# Mutating a minibinder against an Enterococcus LytTr protein

A phenylalanine on a target helix sat at the heart of this site, with side chains from three binder helices gathered around it. The target was a LytTr DNA-binding domain protein from Enterococcus, and its partner a 71-residue minibinder.

Target sequence, possibly a single domain: MKKEKKMFKIAICNDAEEINSQIEAFIHAYSLDSYKVDVFSDSYSLIQSLKNNDHMLYFLNIEKDNQGIEVAKTVRKYNLNAFIVFLANHKKYMSEIFEIRTFDYVLKPVTKERIFRIMDDISRLLNLNKKQFVFSVNNMNNYISFGEIIYFEKHKRQTMLHHVSGMSKVFYMNTDQILEQLDACFTQIHTSFIININFVRQASRTKVILNNHRGIELPISRKYRENVSNKFIHLQK

Starting binder: MTDEEVFERIVELLDQAAASSDPDEQVALYREGHQLIKDNDLSEETMSRILKAAYEFSQPHPDVLQYLINS

Predicted starting complex, target first:
Amino acid sequence: MKKEKKMFKIAICNDAEEINSQIEAFIHAYSLDSYKVDVFSDSYSLIQSLKNNDHMLYFLNIEKDNQGIEVAKTVRKYNLNAFIVFLANHKKYMSEIFEIRTFDYVLKPVTKERIFRIMDDISRLLNLNKKQFVFSVNNMNNYISFGEIIYFEKHKRQTMLHHVSGMSKVFYMNTDQILEQLDACFTQIHTSFIININFVRQASRTKVILNNHRGIELPISRKYRENVSNKFIHLQK
Amino acid sequence: MTDEEVFERIVELLDQAAASSDPDEQVALYREGHQLIKDNDLSEETMSRILKAAYEFSQPHPDVLQYLINS
């Protein structure tokens, strides 16, 4: 059947059954039917499963001589985009996980509130990555995931899409056509600028600073200030 | 360094790595971030912010990632 529902699969690999059961219960409390949870009591069984499985989120223990780090490195060989969350008793291994593209690092005890924040963050990123912006150049369609778009810039009839890679895509599309494809994660802040809210580092009444490292500063025109203020209230952290 | 100072510096390193076309430069920048984390006693919250920033806007070329992982 071509209408197969793709389940979001979660792997938990930890040798403490109580912790595994707690995390599984928190995930089900977050959403009863959205996730398939597979629990692995040891790293060997998880590693063997990687050949035939496509788990999207991994909860890994990082307590024994960095064995969990080696598991995560192996996961990355099979899946560059998987979400990896480490569970730890202390801060000892923080630097080691930075280069693995780890999503989060959680000190035990693991709370429901902490798991819910992780699941919210993942859900937001997955929504961005599932949706694509489409534009045409020379009768060829180009598809860019919402999560890869930092902002759009208008110059007369041209639109410049500023991509996370540092490269720009130039095409002809008016503001209404651009906004029609986008969702609530994008907002217009100026006649010339439409931004992805997920990249806002700082915001004031008159400007935003974006996470594209150099702190690109974009003005908020008076016309858009009220709408932008409402959006950033919901994103305060 | 304060947690916030470490975070801001690592964000700078990540942006430089994302803008670089030189794999050796990318590796060096990620390793500088590693050293900053190692040299500072960061809170769980700051580490979470760093990891999220690295995940969201610094997606290294697969070859660079594999090199970092294997070395």
């Amino acid at each position: 059947m071509k209408k197969e529902k793709k389940m979001f699969k979660i792997a938990i690999c930890n040798d403490a059954e109580e912790i595994n059961s707690q995390i599984e219960a928190f995930i089900h409390a977050y959403s009863l039917d959205s996730y398939k949870v597979d629990v692995f009591s040891d790293s060997y069984s998880l590693i063997q499963s990687l050949k035939n499985n496509d788990h999207m989120l991994y909860f890994l223990n990082i307590e024994k001589d960095n064995q969990g780090i080696e598991v995560a490195k192996t996961v990355r060989k099979y899946n560059l985009n998987a979400f990896i969350v480490f569970l730890a008793n202390h801060k000892k291994y923080m630097s080691e996980i930075f280069e693995i593209r780890t999503f989060d690092y959680v000190l035990k005890p693991v709370t429901k509130e902490r798991i819910f924040r992780i699941m919210d963050d993942i859900s937001r990123l997955l929504n961005l990555n599932k949706k694509q912006f489409v534009f045409s150049v020379n009768n060829m369609n180009n598809y860019i995931s919402f999560g890869e778009i930092i902002y759009f810039e208008k110059h007369k009839r041209q639109t410049m899409l500023h991509h996370v890679s540092g490269m720009s895509k130039v095409f002809y599309m008016n503001t209404d056509q651009i906004l029609e494809q986008l969702d609530a994660c994008f907002t217009q802040i100026h006649t010339s600028f439409i931004i992805n809210i997920n990249f806002v580092r700082q915001a004031s009444r008159t400007k935003v600073i974006l996470n594209n490292h150099r702190g690109i500063e974009l003005p908020i025109s008076r016309k858009y200030r009220e709408n932008v203020s409402n959006k950033f209230i919901h994103l305060q952290k | 360094m304060t947690d916030e100072e470490v975070f801001e510096r690592i964000v700078e390193l990540l942006d430089q790595a994302a803008a670089s076309s030189d794999p050796d430069e990318q590796v060096a920048l990620y390793r500088e971030g590693h050293q900053l984390i190692k040299d500072n006693d960061l809170s769980e919250e700051t580490m979470s912010r760093i990891l999220k920033a690295a995940y969201e806007f610094s997606q290294p070329h697969p070859d660079v990632l594999q090199y970092l992982i294997n070395s």

Nothing was assayed, so every structure and effect on binding here was a model's prediction. Each variant was built on, and compared with, the best design so far, called the template.

## M47E

Let's talk about M47E. Binder M47, on helix 3, lay against target M94 and I97. The mutation was predicted to hurt binding badly. The glutamate touched target K91 and M94 and hydrogen-bonded to Y105, but left I97. Placing a charge in this hydrophobic patch probably cost more than the bond repaid.

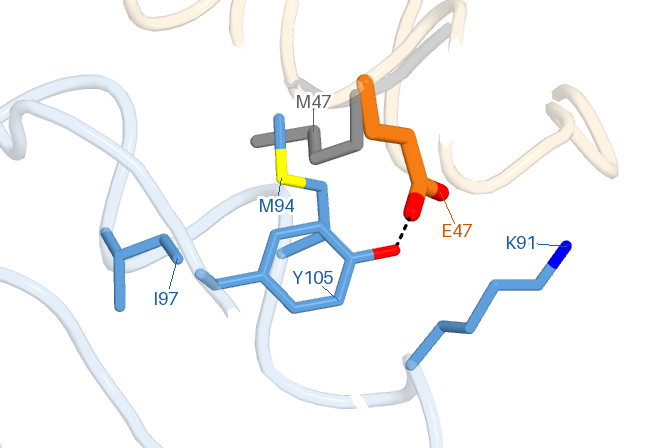
M47E with target K91, M94, I97 and Y105, showing the old side chain in gray, the new in orange and target residues in blue. The close-ups each come from a single predicted structure, whose polar contacts are dashed; a bond that most other predictions lack is treated as absent in the text.

## E12S/H34R

Binder E12, on helix 1, had no steady partner; H34, on helix 2, touched target S95 and E99 and hydrogen-bonded to the S95 backbone. This variant was modelled as better able to bind, and became the template. S12 remained free, while R34 formed a salt bridge with E99. That charge pairing was the likelier cause, although neither mutation was tried alone.

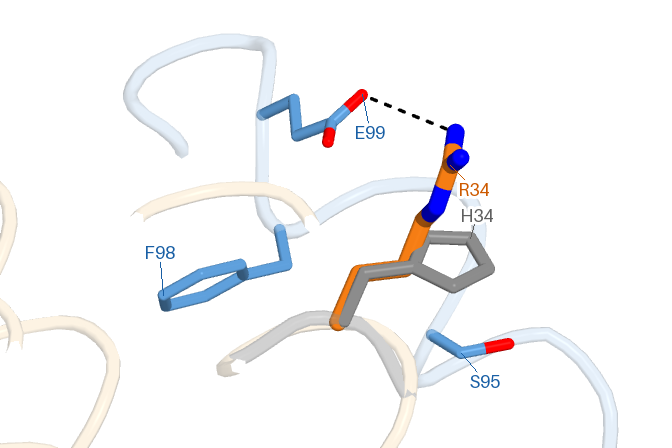
H34R with target S95, F98 and E99.

## R49K

Binder R49, on helix 3, made no lasting target contact. Given R49K, the model expected essentially unaltered binding, and the template stood. Lysine found no partner either, as seemed reasonable for a like-charge swap outside the interface.

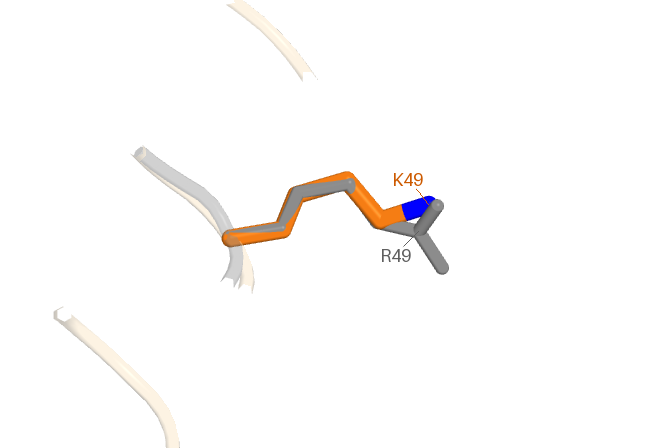
R49K, with no target residue near enough to draw.

## E4L/I69R

Next, consider E4L/I69R. Binder E4, on helix 1, was unengaged; I69, on helix 4, rested on target K73, R76 and I100, its backbone hydrogen-bonding to K73. The pair hurt predicted binding. R69 only grazed K73 and R76, the binder shifted, and its L51 left target F98, the central phenylalanine. Repulsion between positive charges was plausible, though E4L could have contributed.

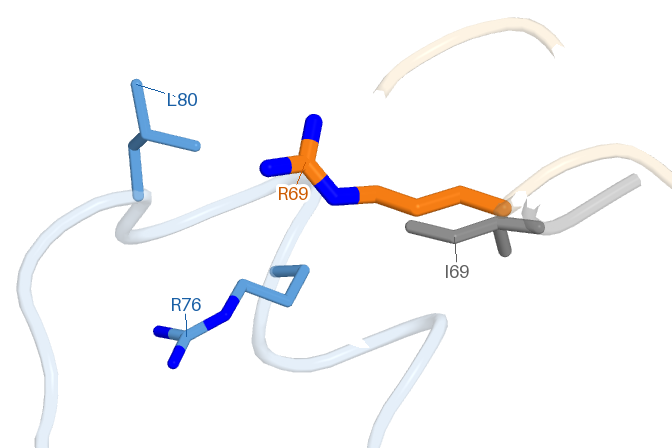
I69R with target R76 and L80.

## E56L

Binder E56, on helix 3, leaned on target L125. The E56L variant was predicted to be about as able to bind, and was not kept. Leucine met the same residue, so extra hydrophobicity apparently bought little here.

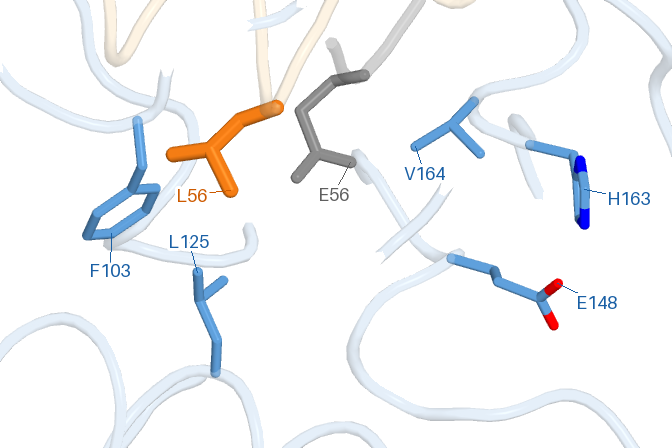
E56L with target F103, L125, E148, H163 and V164.

## D41Y

Binder D41, in the loop after helix 2, formed a salt bridge with target K91. Given D41Y, expected binding was much the same, and aspartate stayed. Tyrosine lay against K91, perhaps replacing the charge pair with packing of similar worth.

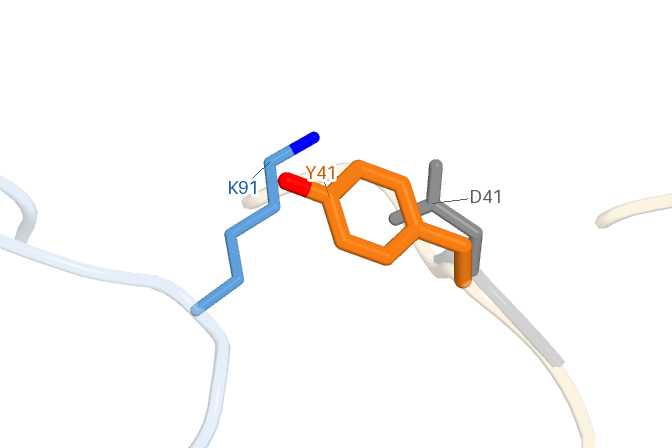
D41Y with target K91.

## Q59L/P62R

Let's turn to Q59L/P62R. Binder Q59, ending helix 3, brushed target R101, while P62, on helix 4, touched target L80. The mutations were predicted to weaken binding. Both replacements kept those partners, but binder Y55 lost its backbone hydrogen bond to R101. Removing a rigid proline may have unsettled the helix junction, though the two effects were not separated.

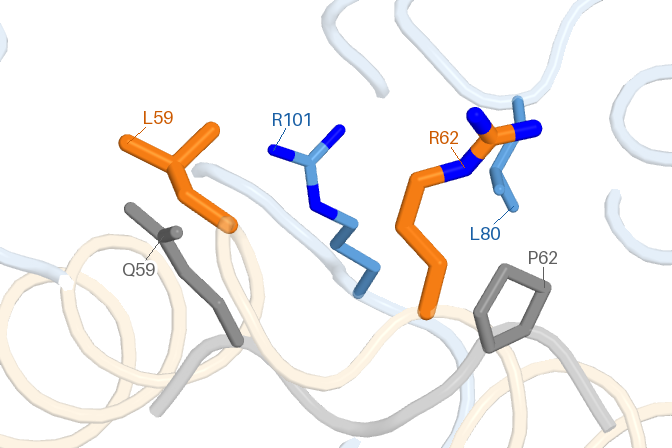
Q59L/P62R with target L80 and R101.

## E8D

Binder E8, on helix 1, had no regular target partner. E8D left the modelled binder about as able to bind, and was set aside. Aspartate kept the charge and only skimmed target R201, probably too lightly to matter.

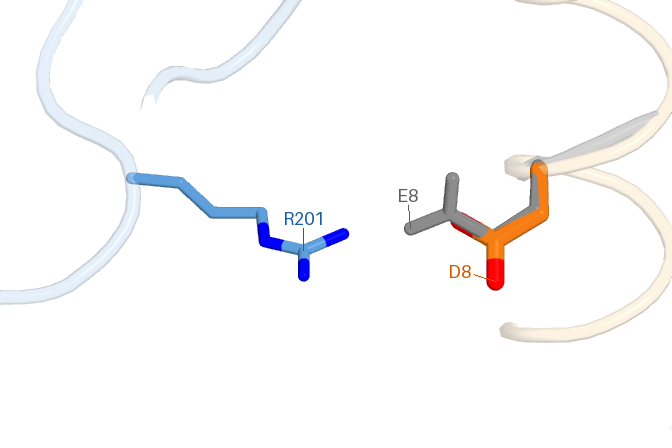
E8D with target R201.

## I69W

Binder I69 sat against target K73, R76 and I100. Given I69W, the model expected diminished binding. Tryptophan retained the backbone hydrogen bond to K73 and touched target R76, L80 and I100, but binder L65 lost target R101. As with arginine, a larger side chain may have kept helix 4 from seating well.

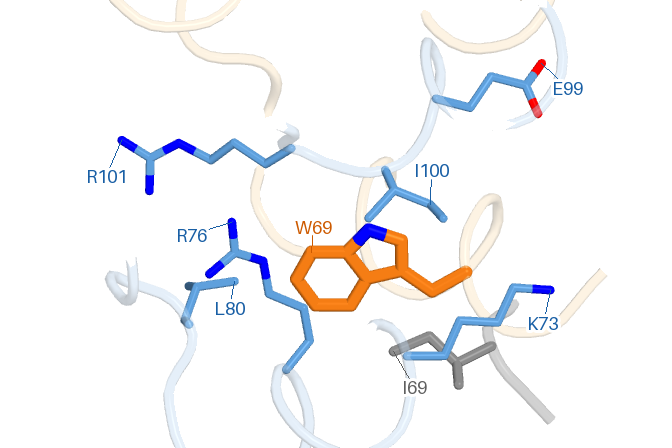
I69W with target K73, R76, L80, E99, I100 and R101.

## D41E/Q66W

Now take D41E/Q66W. Binder D41 paired with target K91, and Q66, on helix 4, grazed target R76 and K77. Predicted binding suffered. W66 settled against K77, but E41 lost the salt bridge and binder L51 left target F98. Unlike tyrosine, glutamate offered little packing in exchange, a possible explanation that could not be disentangled from Q66W.

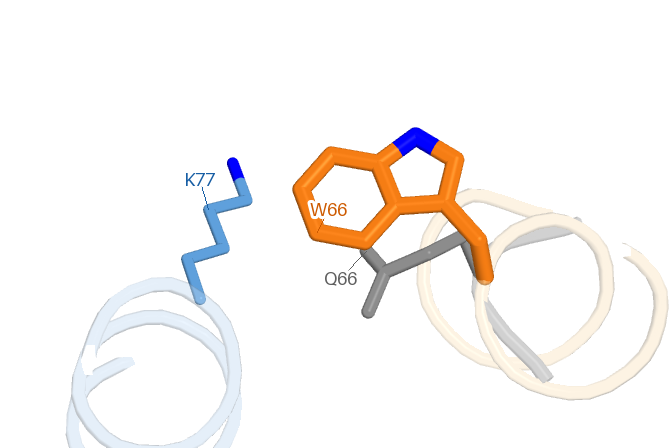
Q66W with target K77.

## S58L

Binder S58, on helix 3, scarcely reached target R101. The S58L variant was predicted to bind better, and became the template. Leucine packed against R101, whose long side chain offers a nonpolar surface. On helix 2, binder Y30 gained a hydrogen bond to the target's F98 backbone, and both Y30 and R31 met target E99. Although some other contacts lapsed, filling this gap seemingly seated the binder better.

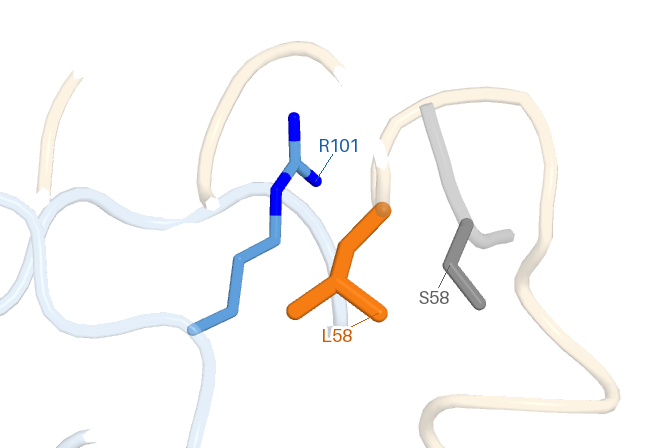
S58L with target R101.

## K52Q/L58K

On helix 3, binder K52 touched target F103 and formed salt bridges with D104 and D121; binder L58 lay against target R101. Given K52Q/L58K, the model expected weaker binding. Q52 reduced the bridges to hydrogen bonds, K58 found no steady partner, and the new Y30 and R31 contacts vanished. Lost charge pairing, repulsion from R101, or both could have been responsible.

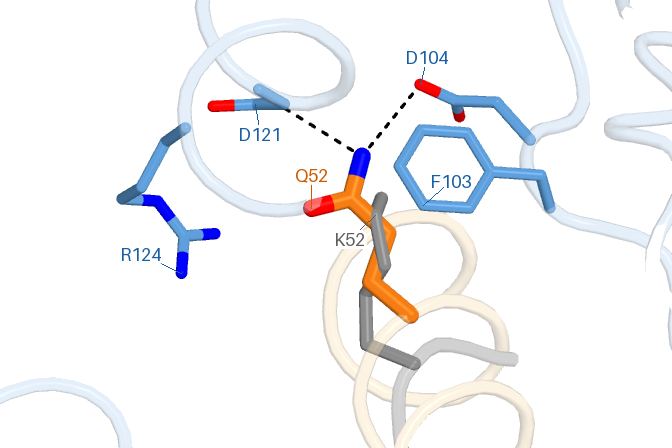
K52Q with target F103, D104, D121 and R124.

## R34K/Q59G

Let's look at R34K/Q59G. Binder R34 engaged target S95, F98 and E99, while binder Q59 now rested on target R101. The pair left predicted binding about the same and was not adopted. K34 lost a hydrogen bond to the S95 backbone but preserved the E99 salt bridge, and G59 hardly reached R101. Positive charge seemed to be what counted at position 34.

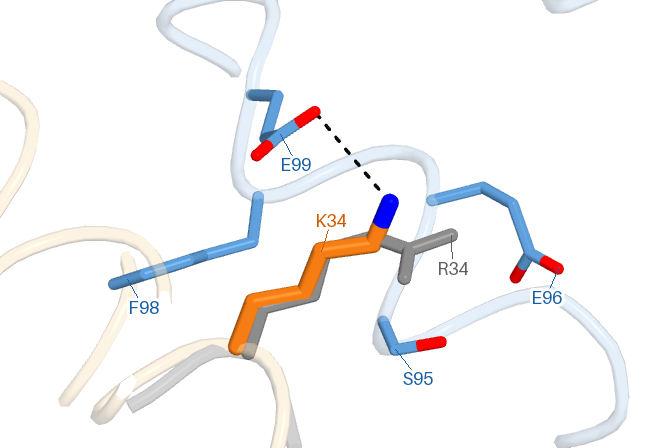
R34K with target S95, E96, F98 and E99.

## A19Q/Q59E

Binder A19, on helix 1, brushed target S165, and binder Q59 touched target R101. This variant was computed to be roughly as able to bind, so the template stood. Q19 reached target H213 and R214, hydrogen-bonding to the H213 backbone, while E59 stayed on R101. The added polar contacts may merely have replaced interactions with water.

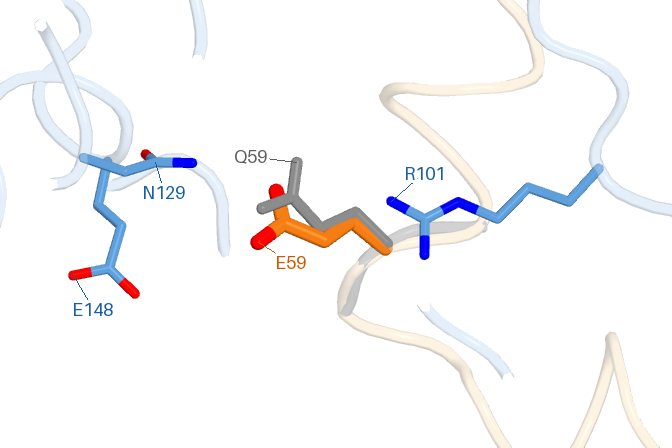
Q59E with target R101, N129 and E148.

## V11L/L58E

Binder V11, on helix 1, touched target H213, and binder L58 met target R101. Given V11L/L58E, expected binding was diminished. Neither replacement held a target contact, and Y30 and R31 again lost what they had gained with S58L. Neither charge at position 58 had engaged R101, suggesting a need for nonpolar packing, although each came with a second mutation.

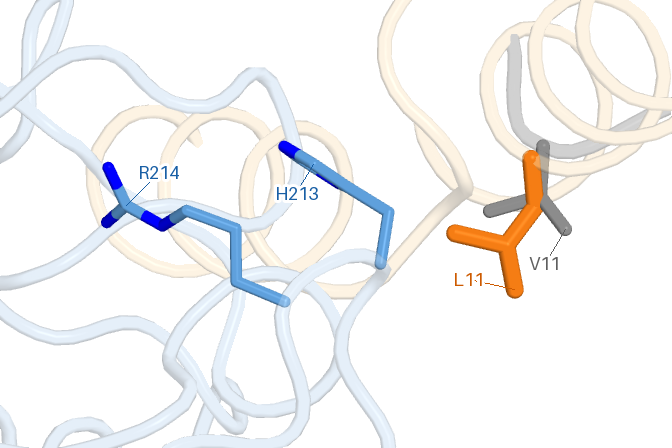
V11L with target H213 and R214.

## A18G

Let's talk about A18G. Binder A18, on helix 1, sat against target S165. The mutation made little difference to predicted binding, and alanine stayed. Glycine gave up the contact, which was presumably worth little.

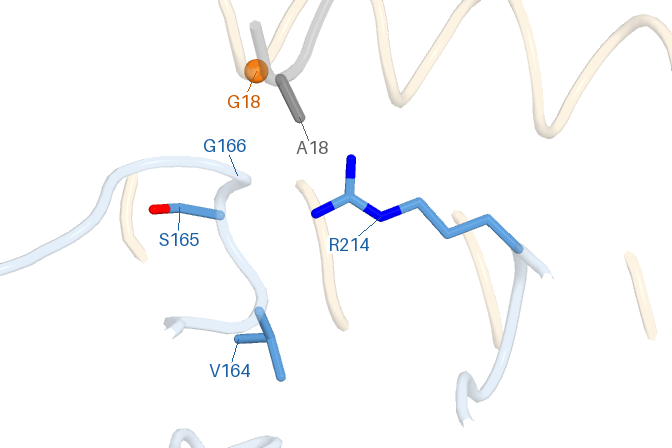
A18G with target V164, S165, G166 and R214.

## Y30I/M47A

Binder Y30 lay on target F98 and E99 and hydrogen-bonded to the F98 backbone; binder M47 covered target M94 and I97. This variant was predicted to be far less able to bind. I30 kept only its packing with F98, and A47 reached only M94. Shrinking both side chains probably hollowed out the interface core, though their shares of the loss were unknown.

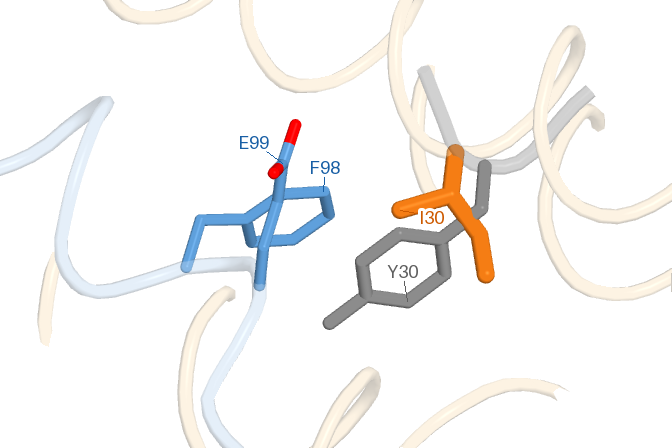
Y30I with target F98 and E99.

## Q66F

In this template, binder Q66 touched target L80. Given Q66F, the model expected practically unaltered binding, and glutamine remained. The ring found no stable partner, while binder V11 and D15 picked up target R201, perhaps offsetting the loss.

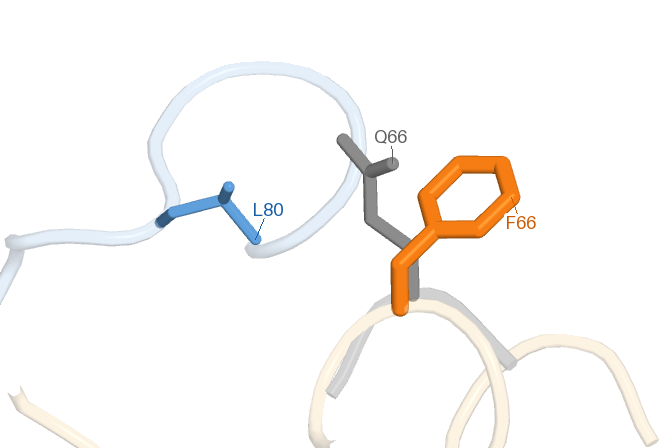
Q66F with target L80.

## E12S/H34R/S58L together

The best design carried E12S/H34R/S58L. It was predicted to bind far better than the starting binder, with a confidently modelled interface.

Final binder: MTDEEVFERIVSLLDQAAASSDPDEQVALYREGRQLIKDNDLSEETMSRILKAAYEFLQPHPDVLQYLINS

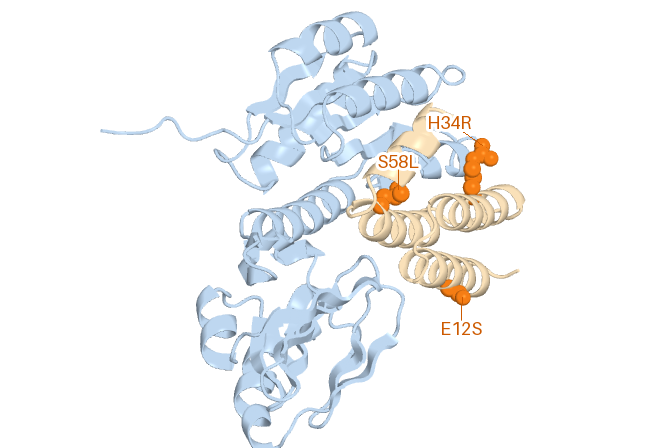
The final complex, with the target pale blue, the binder pale orange and the E12S/H34R/S58L side chains as orange spheres.

## What this target wanted

The predictions favored substantial hydrophobic side chains over target M94, I97 and F98, supplied by binder Y30 and M47 alongside the unmutated I37, I50 and L51. Around that core, they favored positive charges facing acids: arginine or lysine at binder position 34 for target E99, and probably lysine at 52 for target D104 and D121. Leucine at binder position 58 suited target R101, and isoleucine at 69 suited target K73 and R76.

Binder positions 8, 18, 49 and 56 tolerated the mutations tried, without predicted gain. The predictions argued against bulkier residues at 69, more tentatively against charge at 58, and most strongly against placing an acid at 47 or shrinking 30 and 47 together.